# A minibinder for a Ferroplasma RNase NYN domain-containing protein

Target sequence: MFENKISGATVIIDGSNVALYGHKDSDKKTAVLGNILEVIRKLKELKASEIITICDANIRYIIDEKDKFNRMLANKKLILSPSGIKADTFILDYAREKNCLIVSNDKFREYRDNDWVNKNIDNITLGFIFVGGDVMLEPVNGVKSGKKNKVDKKQSGWWHFFKNKQ

Starting binder: QTAEEIAEELFFEIIKALAKEVEKSPNAEKIKEFIKDVKEKLKKQYSESWQILRDMVKDMIEDLEGDPELLKEFIEILKKILKQ

Predicted starting complex, target first:
């Protein structure tokens, strides 16, 4: 399953992207430390061997729970890029060098003139959403569908599937 | 592993989240709002598995809005999921 790809892997969390995961209120510039903590919890549940959180330096000005955030920095549980340098560069360089997975909804489009990024980044980046405070991660590799859109008229496919699984 | 199989696994993560919401408050309107929020969040995900999941969630909310007896049965099943 997709657990096999995360299990034993080194996973980089794009911390600014995760903390800024937003609703219609994203223009308030609120970054949420709890989002990062939930991704860490999920990756531990999935048995990642190493979890590295990298954030842009400016996240410190807009993140909530600042005391806890600062303790994570001091304990090296979270890393900031230097001021004026984007975390994206560190994240992409690290992933290329160490064969890491990345948790981010960023497509890294401005970096795709680099051949390695263009060829590889979609295969190693896990997308995510938050549902009820829990994170759901997109599995990596092997995703393919050629199926035509056909729905069972008697019952929607989701209901039949749901009932059979209970 | 196919995109359909991945979408099915993700669908059950949504079911577990819904069961937690029903446990807090078995309010039909809140459950429908929760599902609509998930649908909106899925609009920003473009891989094949996410798109299949989005279509399942779209069908789910359409069916539940159109069929109060289905919604009632769905909520009753959700109440039992976390007790196992």
């Amino acid at each position: 399953m997709f657990e096999n790809k995360i299990s034993g892997a080194t996973v980089i969390i794009d911390g600014s992207n995760v903390a800024l995961y937003g609703h219609k209120d994203s223009d308030k510039k609120t970054a949420v430390l709890g989002n990062i903590l939930e991704v860490i919890r999920k990756l531990k549940e999935l048995k990642a061997s190493e979890i590295i959180t990298i954030c842009d330096a400016n996240i410190r000005y807009i993140i909530d729970e600042k005391d806890k955030f600062n303790r994570m920095l001091a304990n090296k549980k979270l890393i900031l890029s230097p001021s004026g340098i984007k975390a994206d560069t560190f994240i992409l360089d690290y992933a290329r060098e160490k064969n890491c997975l990345i948790v981010s909804n960023d497509k890294f489009r401005e970096y795709r003139d680099n051949d390695w990024v263009n060829k590889n980044i979609d295969n190693i980046t896990l997308g995510f959403i938050f549902v009820g405070g829990d994170v759901m991660l997109e599995p990596v590799n092997g995703v393919k569908s050629g199926k035509k859109n056909k729905v069972d008229k008697k019952q929607s496919g989701w209901w039949h599937f749901f009932k059979n699984k209970q | 592993q196919t995109a359909e199989e991945i979408a099915e696994e993700l669908f059950f993560e949504i079911i577990k989240a819904l069961a937690k919401e029903v446990e807090k408050s078995p309010n039909a309107e809140k459950i429908k709002e929760f599902i609509k929020d998930v649908k909106e969040k899925l609009k920003k995900q473009y891989s094949e598995s996410w798109q299949i999941l989005r279509d399942m969630v779209k069908d789910m909310i359409e069916d539940l809005e159109g069929d109060p007896e289905l919604l009632k049965e769905f909520i009753e099943i959700l109440k039992k999921i976390l007790k196992q």

All structures and binding effects described here are computed predictions, and none has been tested experimentally.

## Helix 1 and the start of helix 3

The first mutant carried E4→K in binder helix 1, where the glutamate had hydrogen-bonded to target S145 and rested against K147. It ranked level with the starting design, which remained the current lead. The lysine made no lasting target contact, suggesting that the original contacts contributed little here.

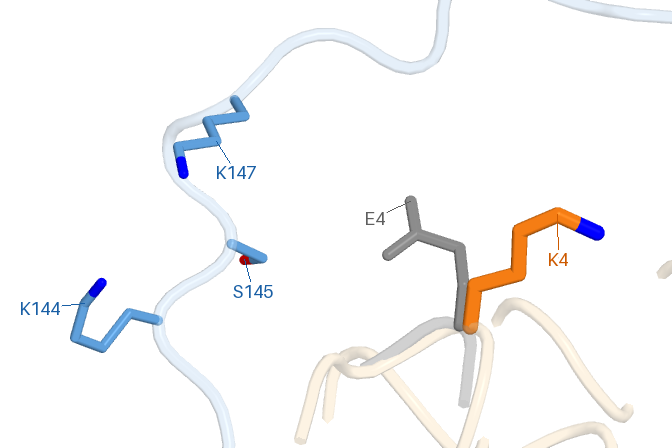
Binder E4→K near target K144, S145 and K147, with the old side chain gray, the new one orange and target residues blue. Dashes in these pictures mark polar contacts in a single prediction; only those that persist from model to model count as bonds in the text.

In F11→Y/Q45→L, the helix 1 phenylalanine had lain against target W158 and F161. The glutamine, in the loop between helices 2 and 3, had touched target I129 and hydrogen-bonded to N105 and the F128 backbone. Predicted affinity fell sharply. No reliable binding mode emerged, so the cause is unclear: a buried hydroxyl at 11 or a poorly fitting branch at 45 could be responsible.

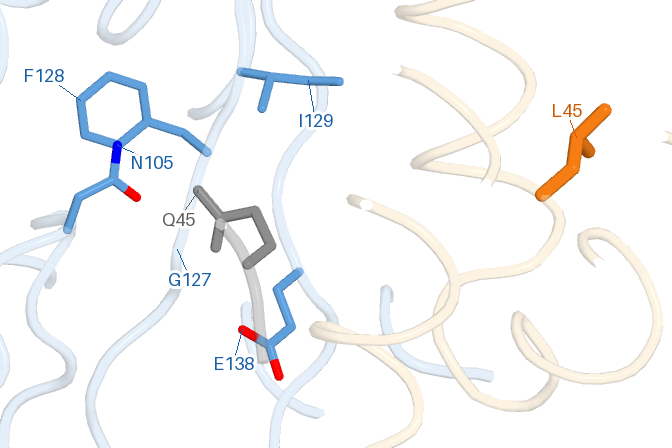
Q45→L, overlaid on the earlier design's pose, with target N105, F128 and I129.

I15→L/E48→K changed a helix 1 contact with target F162 and a helix 3 contact with target S145. The mutant ranked lower. L15 still reached F162, but K48 found no stable partner, and binder K41 lost target Y21. Positive charge may be unwelcome beside the lysine-rich target loop around S145, although the substitutions were not separated.

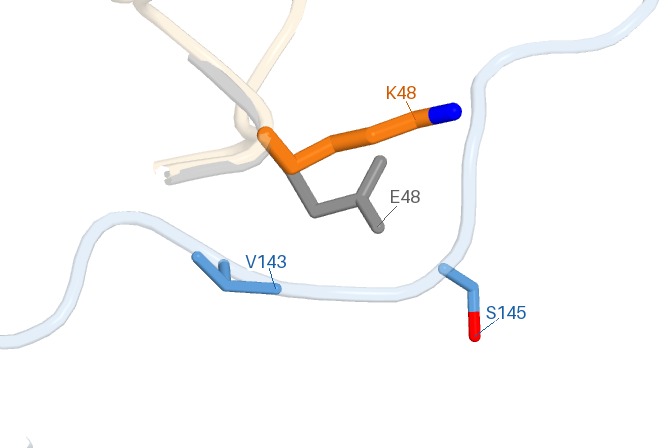
E48→K beside target V143 and S145.

## The loop between helices 2 and 3 and its surroundings

Y46→E/L70→M replaced a loop tyrosine lying against target K107 and a helix 4 leucine touching target W159. The pair was predicted to strengthen binding and became the current lead. E46 kept the K107 contact and added a salt bridge to target R109, while M70 reached both W158 and W159. Better charge matching and wider coverage of the tryptophans are both plausible explanations.

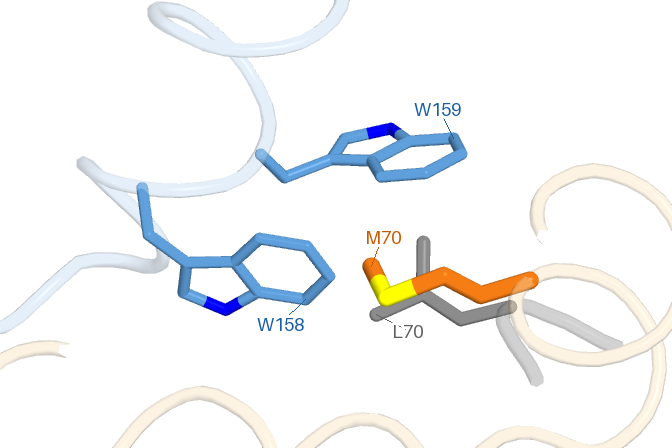
L70→M with target W158 and W159.

Next came A17→G/S47→R. The helix 1 alanine had only grazed target V131, whereas the loop serine had hydrogen-bonded to target E138. This mutant ranked far below the current lead, and its placement on the target was uncertain. Arginine may be too bulky for the serine's site despite its complementary charge, and glycine may destabilize the helix.

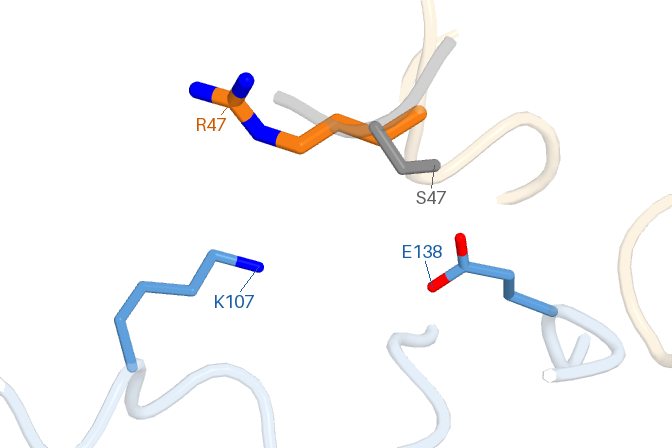
S47→R, overlaid on the earlier design's pose, near target K107 and E138.

Before L42→Q/E48→G, the helix 2 leucine sat against target I129 and the glutamate brushed target K147. Predicted affinity dropped steeply, and no dependable complex was modeled. Making a nonpolar contact polar could explain this, as could removing an acid and loosening the start of helix 3.

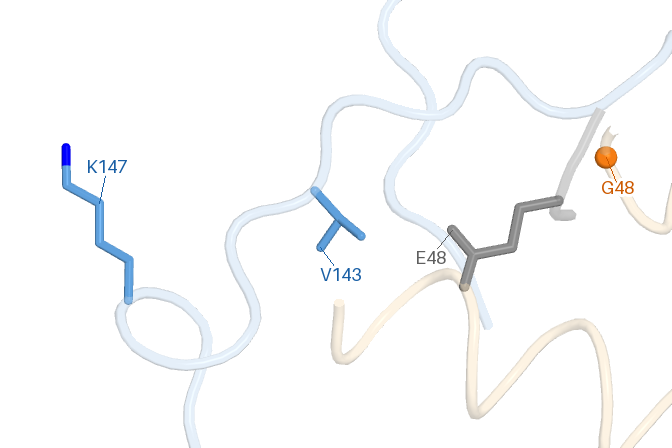
E48→G near target V143 and K147.

Q45→M changed only the loop glutamine that touched target I129 and hydrogen-bonded to N105 and the F128 backbone. Predicted affinity rose, and the substitution joined E46 and M70 in the current lead. Methionine nestled against target N105, G127, F128 and I129, and binder I6 gained target V140. Close packing apparently outweighed the lost hydrogen bonds. Since the earlier leucine mutant fared poorly, a flexible, unbranched shape may matter, though F11→Y clouds that comparison.

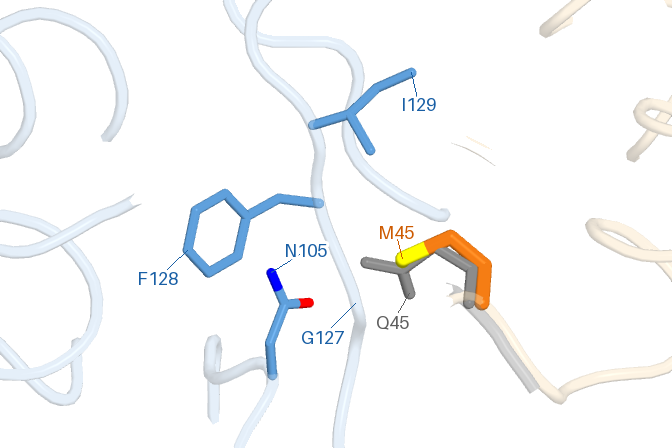
Q45→M among target N105, G127, F128 and I129.

## The target's strands and nearby charges

E13→Q/K41→E altered two charged binder residues. E13, in helix 1, had formed a salt bridge with target K42 and touched M136; K41, in helix 2, had lain along target I129 and hydrogen-bonded to the F130 backbone. The mutant ranked much lower than the current lead. Q13 kept only M136, while E41 kept I129 but traded the backbone bond for one to target Y21. That new bond probably could not offset both losses.

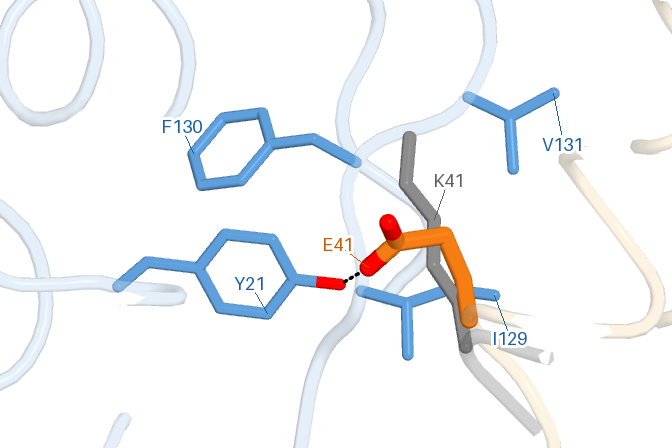
K41→E with target Y21, I129, F130 and V131.

L10→M/E13→H involved two helix 1 residues touching target M136, the glutamate also pairing with target K42. The substitutions were predicted to weaken binding. Both kept M136, and M10 additionally reached target P139, but the salt bridge vanished again. Its loss in both position 13 mutants suggests that the acid matters, though neither changed that residue alone.

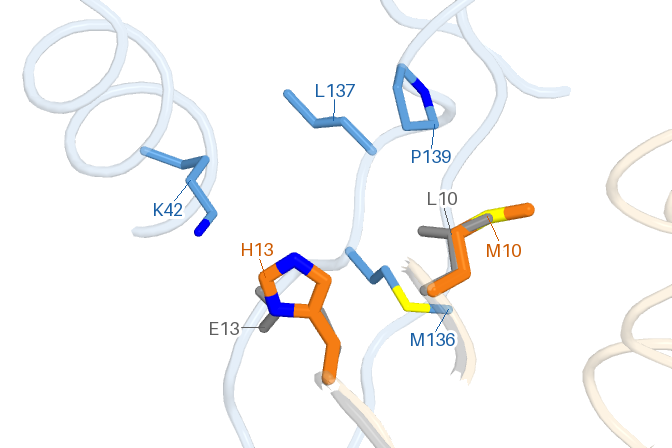
L10→M/E13→H with target K42, M136 and P139.

In E8→L/E46→R, the helix 1 glutamate had rested on target F161, and the loop glutamate had touched target K107 and paired with R109. A large fall in predicted affinity followed. L8 retained F161, but R46 lost the salt bridge and placed a positive charge close to K107. Repulsion is the likely explanation, consistent with the earlier gain when glutamate was introduced there.

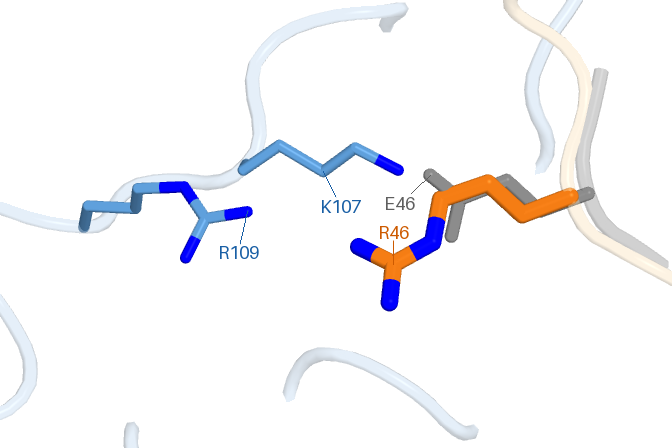
E46→R beside target K107 and R109.

F34→L/E48→R replaced a helix 2 contact with target V131 and the helix 3 contact with target S145. It ranked below the current lead. L34 merely grazed target G132, and R48 skimmed the loop from V143 to N149 without settling. The smaller side chain at 34 may have cost packing. Every mutant lacking E48 also ranked lower, hinting that an acid suits this basic loop, but each carried a second substitution.

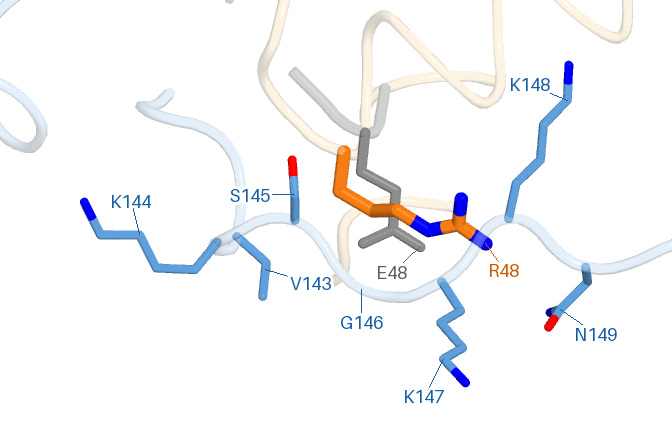
E48→R along target V143 to N149.

## The target's C-terminal region and central strands

S47→K/M60→N changed the serine bonded to target E138 and a helix 3 methionine lying against target W158. The pair was predicted to weaken binding greatly, and the model could not place the binder convincingly. As with arginine, a long basic chain may not fit at 47; the shorter, polar asparagine could also leave W158 poorly covered.

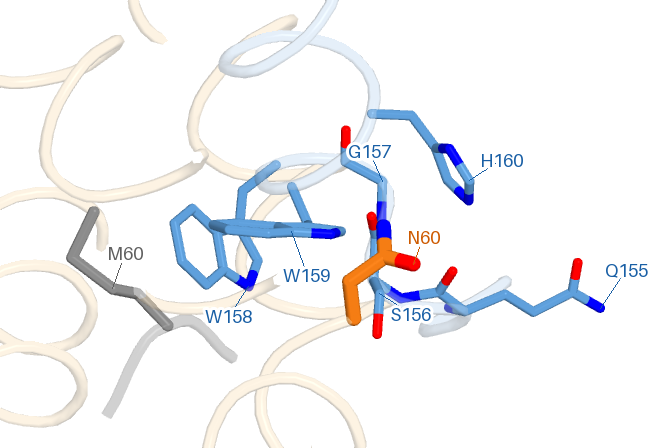
M60→N, overlaid on the earlier design's pose, near target S156, W158 and W159.

E4→K was then made in the current lead, where the glutamate had only a glancing contact with target K150. This time the mutant ranked lower. Lysine again lacked a steady partner, and binder I6 lost target V140. That contact was absent from the starting design, which might account for the differing outcomes, but the evidence is thin.

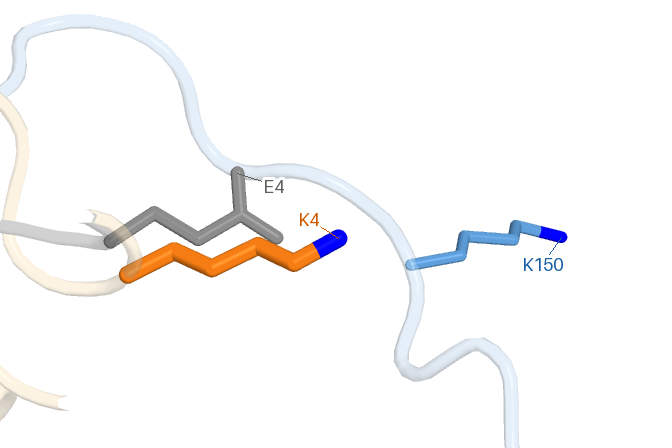
E4→K near target K150.

F12→Y/I14→V modified helix 1, where the phenylalanine had touched target F161 and K165, and the isoleucine target M136. Predicted affinity was essentially unchanged, and the current lead was kept. Y12 held only K165, V14 still met M136, and binder I6 again lost V140. These positions seem to tolerate conservative substitutions, and the V140 contact alone appears not to be decisive.

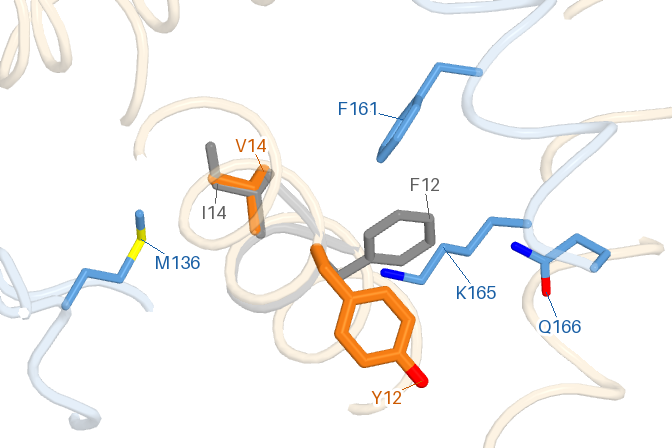
F12→Y/I14→V with target M136, F161 and K165.

W50→L replaced the helix 3 tryptophan that spanned target G127, F128, I129, M136 and E138 and hydrogen-bonded to E138. Predicted affinity fell. Leucine touched only E138 and P139, and binder E13 and E46 lost their contacts with target M136 and K107, respectively. The large indole ring probably provides both coverage and a hydrogen bond that leucine cannot supply.

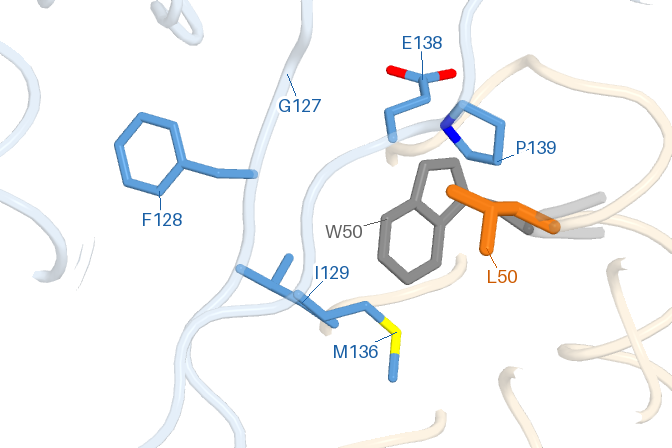
W50→L with target G127, F128, I129, M136, E138 and P139.

## The overall interface

The best design carried Q45→M/Y46→E/L70→M. It ranked far above the starting binder and had a confidently modeled interface.

Final sequence: QTAEEIAEELFFEIIKALAKEVEKSPNAEKIKEFIKDVKEKLKKMESESWQILRDMVKDMIEDLEGDPEMLKEFIEILKKILKQ

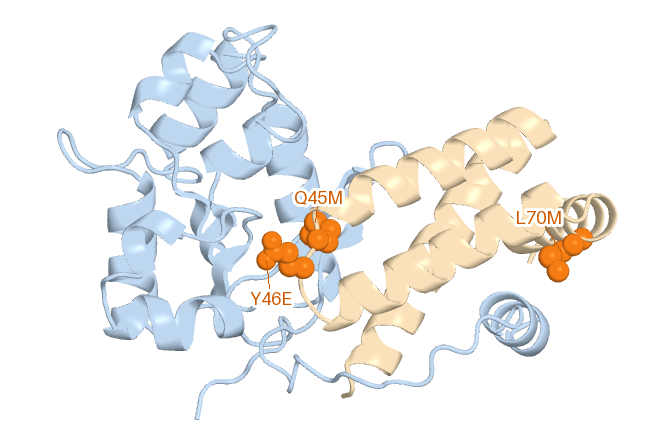
The final complex, with the target pale blue, the binder pale orange and side chains that differ from the start as orange spheres.

The predictions favor nonpolar coverage of two target surfaces. On the strands and adjoining loops around I129, V131 and M136, single substitutions support a flexible methionine at binder position 45 and a large tryptophan at 50, with L10, I14, F34, V38 and L42 completing the packing. The target's aromatic helix, bearing W158, W159, F161 and F162, is covered by binder F11, F12, I15, M60, L64, M70, F74 and I77.

Around these surfaces, the models favor acids at binder 13 and 46, facing target K42 and R109, and probably at 48. They also favor a small hydrogen-bonding side chain at 47 for target E138, and lysine at 41 for the target F130 backbone. These preferences are less certain because they come from paired substitutions. The predictions argue against positive charge at binder 4, 46 and 48, long basic chains at 47, glycine within the helices, and smaller or more polar replacements for the packing residues at 34, 42, 50 and 60.